# Fitting a minibinder to a MerR-type domain

How can one small protein complement a surface that is both oily and charged? The target, a bacterial HTH merR-type domain-containing protein, places hydrophobic side chains beside a run of arginines. Covering them displaces water, which is favorable for the oily groups but costly for the charged ones.

Target sequence: MAHPASNRGSSHGPQPSFGDLDKPLYTISVAAEILETHPRTLMLYEDAGLIEPFRTSTNRRRYSQRDISKVQVIQHLTREKGVTLAGVRHILSLFETMKRHRVEPPADLREVFDRYSQII

Starting minibinder: RRRRLSRRERERAIRELAEEYADFPEDFAEELLDDFLERHEVPEEEWEEARRLFRRARREALRRRQ

Modelled complex:
Amino acid sequence: MAHPASNRGSSHGPQPSFGDLDKPLYTISVAAEILETHPRTLMLYEDAGLIEPFRTSTNRRRYSQRDISKVQVIQHLTREKGVTLAGVRHILSLFETMKRHRVEPPADLREVFDRYSQII
Amino acid sequence: RRRRLSRRERERAIRELAEEYADFPEDFAEELLDDFLERHEVPEEEWEEARRLFRRARREALRRRQ
Repeated sequence: MAHPASNRGSSHGPQPSFGDLDKPLYTISVAAEILETHPRTLMLYEDAGLIEPFRTSTNRRRYSQRDISKVQVIQHLTREKGVTLAGVRHILSLFETMKRHRVEPPADLREVFDRYSQII
Repeated sequence: RRRRLSRRERERAIRELAEEYADFPEDFAEELLDDFLERHEVPEEEWEEARRLFRRARREALRRRQ
């Protein structure tokens, strides 16, 4: 289960407060550079429901550090473990269940499980 | 700061962007154009011309893929 989403704060009228991991920081181009990938890949992940970046009042995307870290987990599964994009969704769901029930992952997935557990 | 692009270089980059993302939703492709224009400090009065070029190039790319 993901960490509780908590802002200290604000009611609707003003902009919401963001935790450090959820602060909307990066445009598409900057996020792609950080991740050493292409904007096309970020759109494909969003279209697949794997990330949902914040949208500004002018409907522009801003990626948070949590988004960056999640994409890095996805990249590891696809590039290092050969998982299809559809498979990634299922593996992340399994990771969430394992964390909730305190079940250890297979040894070859421990590193990526630990990384994902830090952002959920 | 980014190096300033000549008008010819800018127009080429805009066409390449339009072709690269022609099969993506228009709002996403336009967002990449806006990011490009901001990043290269294109004068605001030239943005509409850039958008017209982008949209034309995008339409041509989509037509070629049919």

Every structure here is computed, and every verdict on binding comes from assessing those modelled interfaces, with nothing measured. Each candidate makes its substitutions in the best design so far and is compared with it.

## The first helix and the hydrophobic patch

Binder Glu20, in the first helix, has no steady contact with the target. Is Glu20Trp predicted to strengthen or weaken binding?

Prediction: It weakens binding, so the starting design stays. Tryptophan finds no lasting partner either. Binder Tyr21 loses its packing against target Pro39, which may outweigh new packing between binder Asp34 and target Arg60.

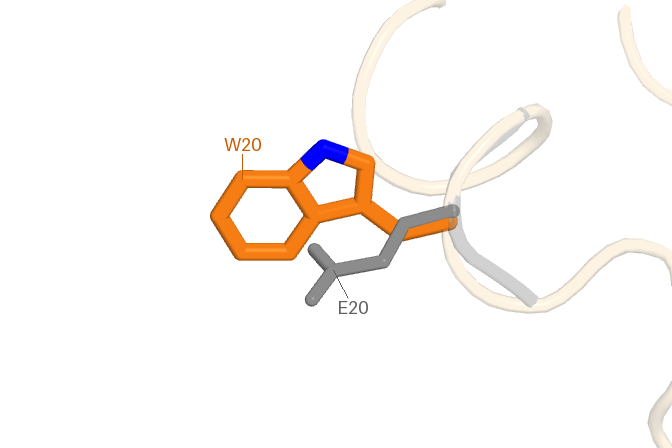
Glu20Trp, with the old binder overlaid on the new pose, shows the old side chain in gray and the new in orange; target residues, blue in close-ups, are too distant to appear. The close-ups each come from a single predicted structure, whose polar contacts are dashed; a bond that most other predictions lack is treated as absent in the text.

Binder Phe28, in the second helix, rests against target Ile28, Pro39, Met43 and Arg61. Is Phe28Ala positive, negative or null for affinity?

Prediction: Null, most likely, and phenylalanine stays. Alanine reaches only target Met43, and binder Glu31 loses touch with target Ile28. The contacts do not explain why shedding so much packing costs so little.

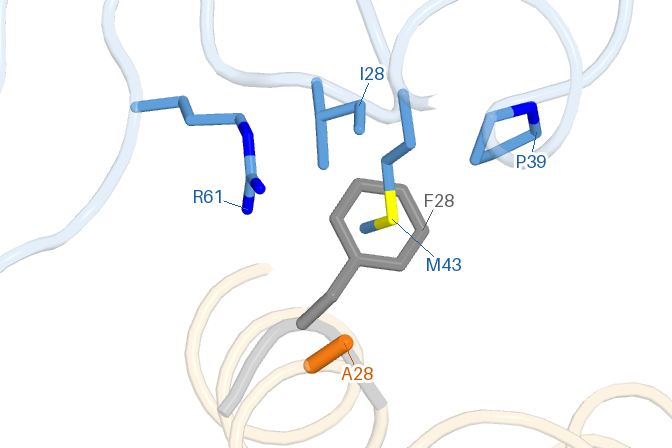
Phe28Ala beside target Ile28, Pro39, Met43 and Arg61.

## Behind and along the second helix

Binder Phe54 sits in the third helix, without a steady target contact. Is the Phe54Tyr candidate a better binder than the best design so far?

Prediction: Yes, and it is carried forward. Tyrosine also stays off the target, but binder Asp27 gains a salt bridge to target Arg61. The benefit is presumably indirect, perhaps through a shift in how the helices sit.

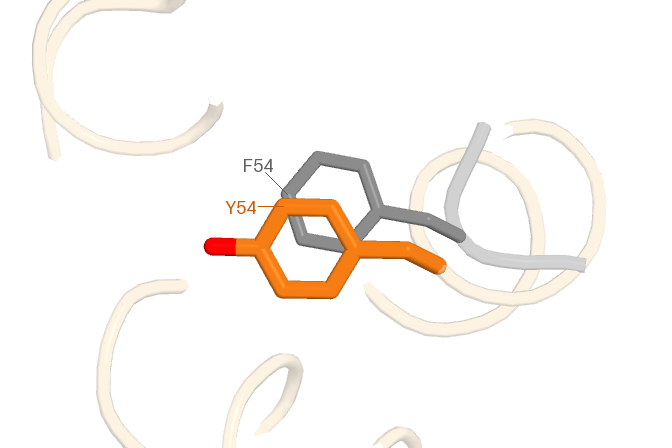
Phe54Tyr, with no target residue near enough to draw.

Binder Leu32 lies against target Ile28 and Pro39. Should we expect Leu32Ile to strengthen or weaken binding?

Prediction: Weaken it, so this candidate is dropped. Isoleucine keeps only target Pro39, and the bridge from binder Asp27 to target Arg61 disappears. Branching closer to the backbone may disturb the fit in this particular sequence.

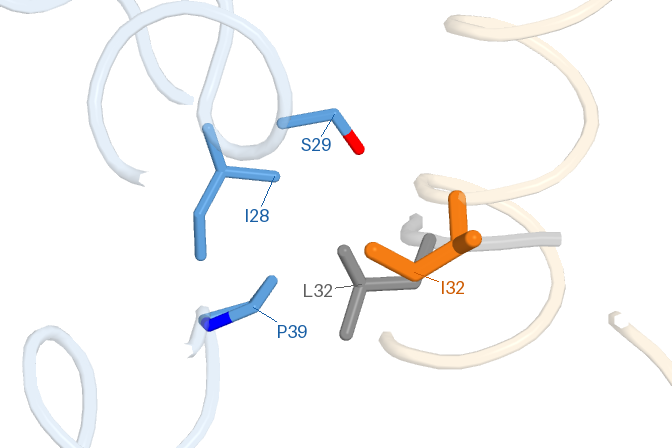
Leu32Ile beside target Ile28, Ser29 and Pro39.

Binder Glu31 touches target Ile28, Arg60 and Arg61, holding the last through a salt bridge and a hydrogen bond to its backbone. Binder Asp35 touches target Thr27 and Ser29, hydrogen bonding to the serine's side chain and backbone. How do Glu31Asp and Asp35Ser together rate for affinity?

Prediction: Most likely null, and neither is kept. Binder Asp31 retains the backbone bond and bridges both arginines, while Ser35 hydrogen bonds to target Thr27 and Ser29. Binder Asp27 and Glu38 add bridges to target Arg60 and Arg62, respectively. The shorter pair seems to support a comparable polar network.

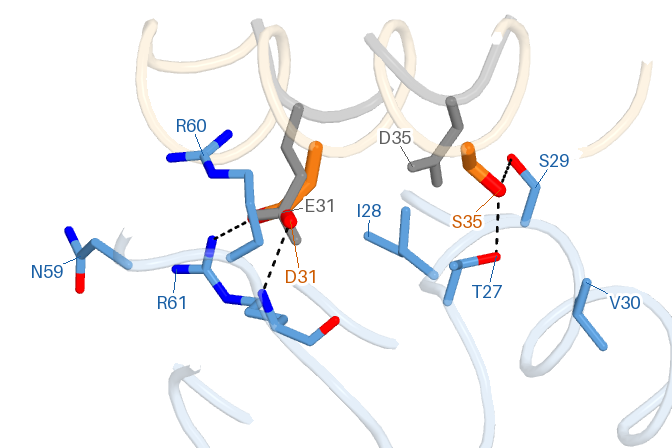
Glu31Asp and Asp35Ser among target Thr27, Ile28, Ser29, Arg60 and Arg61.

## Around the target's arginines

Binder Arg39, late in the second helix, only grazes target Ser29 and Glu33. Does Arg39Gln make a better binder?

Prediction: Yes, and it becomes the best design so far. Glutamine just brushes target Ser29, and binder Tyr21 loses contact with target Pro39, so the contacts offer little explanation. Removing a positive charge near an arginine-rich surface may help.

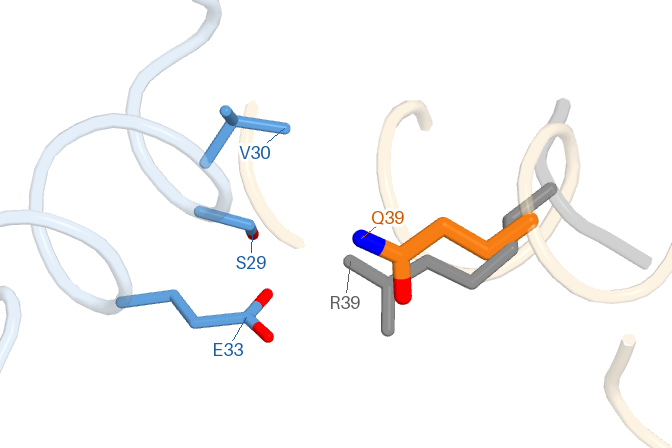
Arg39Gln near target Ser29, Val30 and Glu33.

Binder Asp27, early in the second helix, now forms salt bridges with target Arg55 and Arg61. Is Asp27Glu predicted to tighten or loosen binding?

Prediction: Loosen it, so aspartate stays. Glutamate keeps target Arg55 but trades the Arg61 bridge for a hydrogen bond to Asn59. Binder Phe28 also loses target Leu42. Since the charge is unchanged, the extra length is the likely culprit.

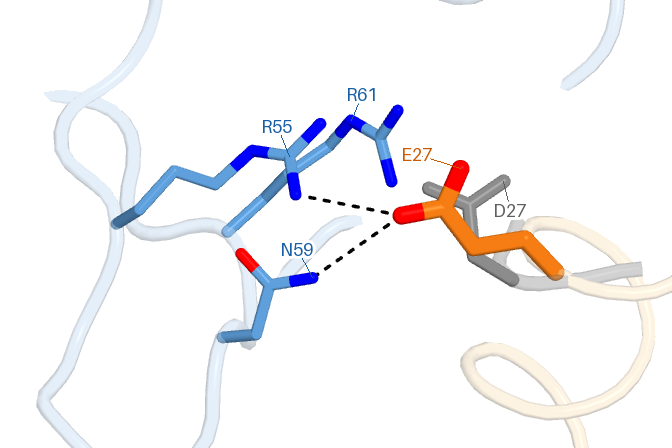
Asp27Glu with target Arg55, Asn59 and Arg61.

Binder Glu31 still leans on target Ile28, Arg60 and Arg61, engaging both the charge and backbone of Arg61. Is Glu31Leu positive, negative or null for affinity?

Prediction: Strongly negative, most likely, and it is discarded. The candidate has no reliable modelled placement on the target. Leucine can supply neither the salt bridge nor the hydrogen bond, suggesting that these help anchor the helix.

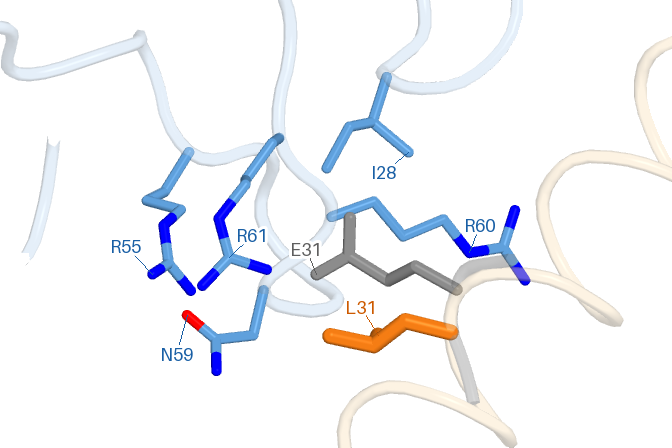
Glu31Leu with target Ile28, Arg55, Asn59, Arg60 and Arg61.

Binder Asp34, a turn further along, makes only glancing contact with target Arg60. Does Asp34Gln improve on the best design so far?

Prediction: No, it is a poorer binder and is set aside. Glutamine settles against target Arg60, but binder Asp27 loses its bridges to target Arg55 and Arg61, and binder Phe28 loses target Leu42. The added packing probably cannot repay those losses and the missing negative charge.

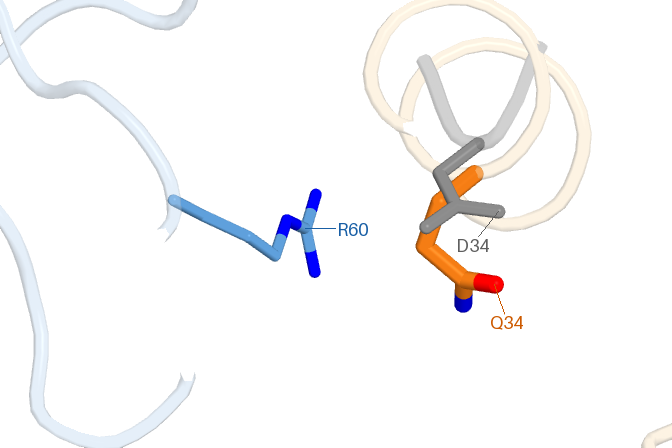
Asp34Gln next to target Arg60.

## The hydrophobic patch and its polar border

Binder Arg2, in the opening loop, has no steady target partner, while binder Phe28 contacts target Ile28, Pro39, Leu42, Met43 and Arg61. Are Arg2Pro and Phe28Trp together expected to strengthen or weaken binding?

Prediction: Strengthen it, and both are carried forward. Proline stays off the target. Tryptophan gives up target Pro39 and adds Glu46, while binder Tyr21 regains target Pro39 and binder Phe24 reaches target His38. The larger ring may suit the patch, but removing a positive charge could also matter, so neither substitution can claim the credit.

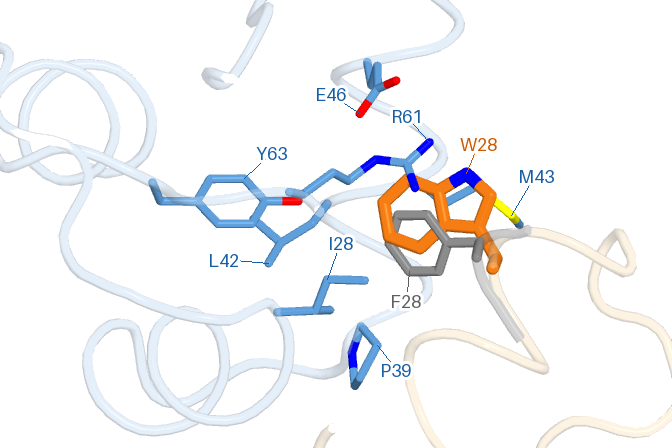
Phe28Trp among target Ile28, Pro39, Leu42, Met43, Glu46 and Arg61.

Binder Asp35 now touches target Thr27 and Ser29, hydrogen bonds to the backbone of target Ile28 and Ser29 and to the serine's hydroxyl, and bridges to target Arg60. How does Asp35Leu rate for affinity?

Prediction: Very negative, most likely, so aspartate stays. No dependable binding arrangement emerges. Leucine has a similar shape but cannot accept hydrogen bonds, which probably leaves the target's polar groups covered and unpartnered.

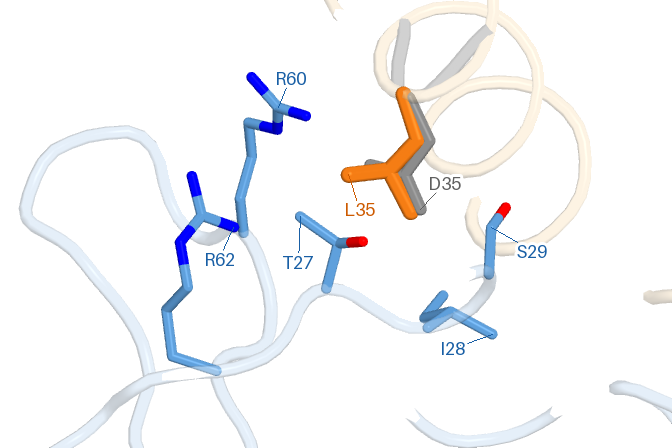
Asp35Leu, overlaid on the earlier design's pose, with target Thr27, Ile28, Ser29, Arg60 and Arg62.

Binder Glu31 bonds to target Arg61 and touches Ile28 and Arg60, while binder Leu32 meets target Ile28 and Pro39. Is the candidate with Glu31Ile and Leu32Ala a better binder?

Prediction: No, it is far poorer, and both substitutions are dropped. Its position on the target is too uncertain to read contacts. Losing the carboxylate is a plausible cause, as with Glu31Leu, though the smaller alanine may contribute.

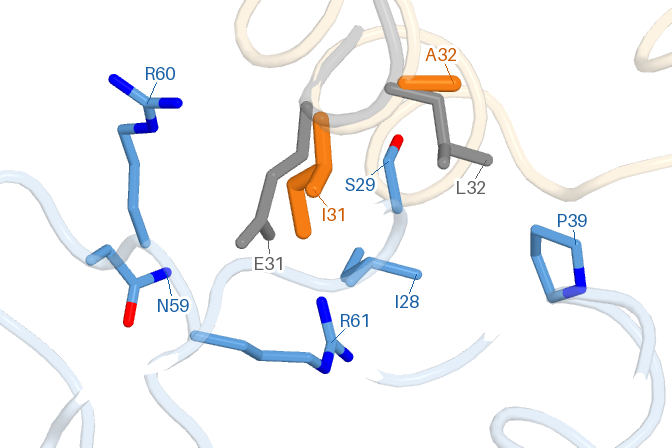
Glu31Ile and Leu32Ala, overlaid on the earlier design's pose, with target Ile28, Pro39, Arg60 and Arg61.

Binder Asp35 retains its network with target Thr27, Ile28, Ser29 and Arg60. Is Asp35Thr predicted to strengthen or weaken binding?

Prediction: Weaken it greatly, leaving no trustworthy model of the complex, so it is rejected. Lost charge may be only part of the reason, since serine is tolerated alongside Glu31Asp. Threonine's extra methyl group may crowd the site, or serine may depend on that accompanying substitution.

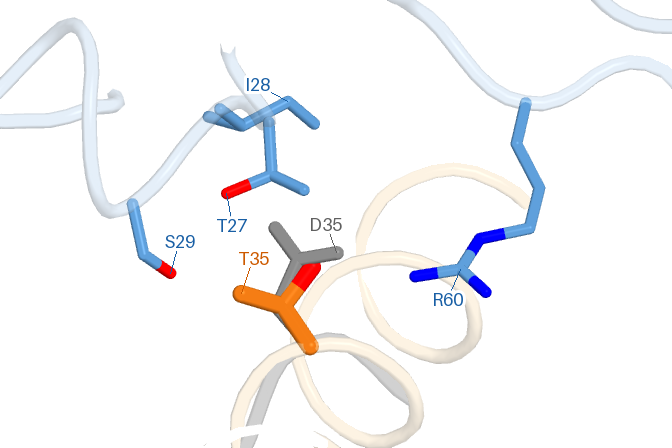
Asp35Thr, overlaid on the earlier design's pose, with target Thr27, Ile28, Ser29 and Arg60.

## Beside target Ile28 and Pro39

Binder Glu20 now touches and hydrogen bonds to target His38, and binder Leu32 still spans target Ile28 and Pro39. Are Glu20Leu and Leu32Tyr together positive, negative or null for affinity?

Prediction: Most likely strongly negative, and neither is kept. Binder Leu20 has no steady partner, while Tyr32 keeps the old contacts and adds target Ser29. Binder Tyr21 loses target His38 and Pro39, and binder Trp28 loses target Glu46. Despite new polar contacts elsewhere, the missing hydrogen bond or the bulky tyrosine may loosen the first helix's hold.

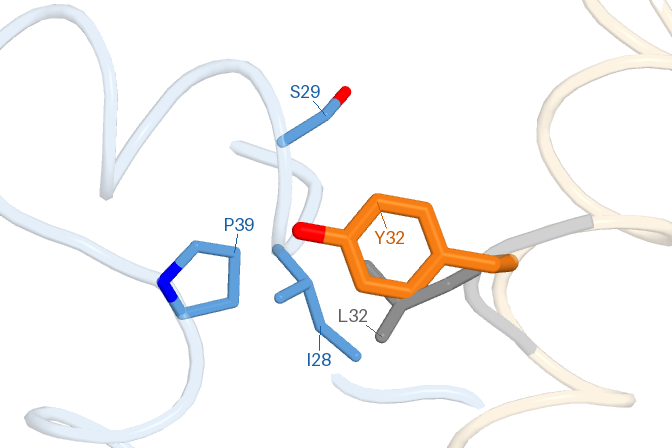
Leu32Tyr beside target Ile28, Ser29 and Pro39.

With binder Leu32 against target Ile28 and Pro39, and binder Gln39 making no steady contact, do Leu32Ile and Gln39Glu give a better binder?

Prediction: Yes, and both are carried forward. Isoleucine touches only target Ile28, and glutamate has no steady partner. Binder Asp34 gains a backbone hydrogen bond with target Arg60, and binder Asp35 a bridge to target Arg62. Leu32Ile alone fares worse in an earlier design, which hints that the added negative charge helps, but the background differs and Gln39Glu is not tested alone.

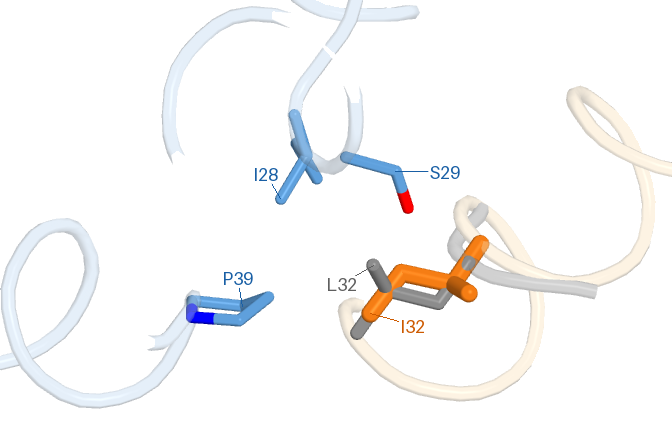
Leu32Ile with target Ile28, Ser29 and Pro39.

## The binder's loop and second helix

Binder Phe24, in the loop between the first two helices, nestles against target His38, Pro39, Arg40 and Met43. Binder Asp35 now touches target Thr27 and bridges to Arg60 and Arg62. Should Phe24Trp with Asp35Tyr strengthen or weaken binding?

Prediction: Weaken it severely, so the pair is dropped. No convincing docked arrangement appears. Replacing a small acid with a bulky ring could be enough, and the tryptophan's effect cannot be separated.

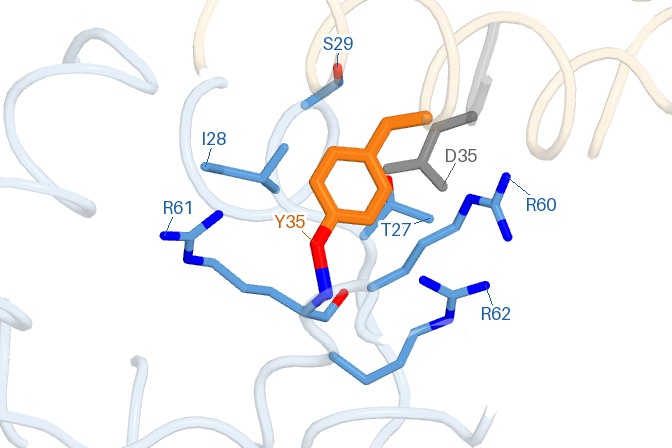
Asp35Tyr among target Thr27, Ile28, Ser29, Arg60, Arg61 and Arg62.

Starting from those same contacts at binder Phe24 and Asp35, how do Phe24Tyr and Asp35Ala together rate for affinity?

Prediction: Strongly negative, most likely, and neither is retained. The placement is again unreliable. Alanine is unlikely to crowd anything, so lost polar interactions are a reasonable explanation, although tyrosine's added hydroxyl may share the blame.

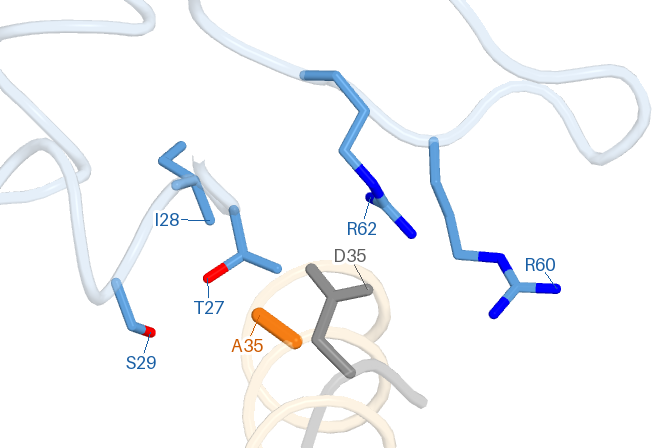
Asp35Ala near target Thr27, Ile28, Ser29, Arg60 and Arg62.

Binder Trp28 covers target Ile28, Leu42, Met43 and Arg61. Is Trp28Glu a better binder than the best design so far?

Prediction: No, it is much poorer, and tryptophan stays. Glutamate bridges to target Arg61 but packs only against Met43, and binder Pro25 and Glu31 lose packing too. Because alanine is tolerated here in the starting design, placing a charge on an oily patch seems a likelier problem than lost size alone.

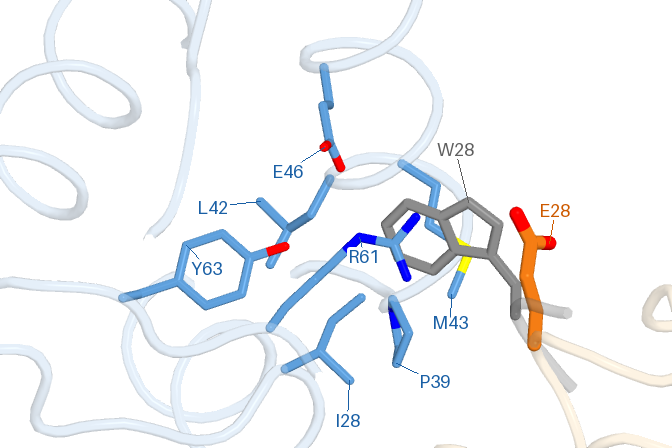
Trp28Glu among target Ile28, Pro39, Leu42, Met43, Glu46 and Arg61.

## What this target wants from a binder

The best design overall carries Arg2Pro, Phe28Trp, Leu32Ile, Arg39Glu (by way of glutamine) and Phe54Tyr. It is predicted to bind far better than the start, with a confidently modelled interface.

Final sequence: RPRRLSRRERERAIRELAEEYADFPEDWAEEILDDFLEEHEVPEEEWEEARRLYRRARREALRRRQ

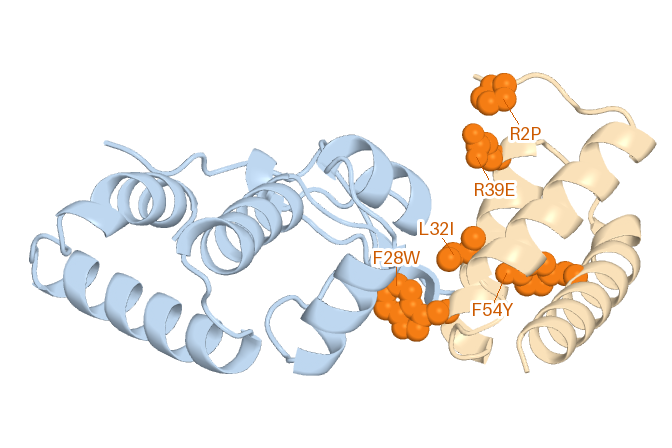
The final complex, with the target pale blue, the binder pale orange and side chains that differ from the start as orange spheres.

The predictions favor an acidic second helix facing target Arg60, Arg61 and Arg62. Binder Glu31 and Asp35 appear to carry this side of the interface, supported by Asp34 and Glu38. Aspartate at 31 with serine at 35 is tolerated, but every candidate with a hydrophobic residue at either position, or threonine at 35, fares far worse. Aspartate is also preferred over glutamate at binder position 27 and over glutamine at 34.

Beside those acids, the predictions favor nonpolar cover for target Ile28, Pro39, Leu42 and Met43, supplied by binder Tyr21, Phe24, Pro25, Trp28 and Ile32. Binder position 28 accepts a range of sizes, while 32 takes leucine or, depending on context, isoleucine. At the edges, the models favor keeping binder Glu20 and using tyrosine at 54. They argue against arginine at binder position 39, and against putting an acid on the hydrophobic patch, even when it gains a salt bridge.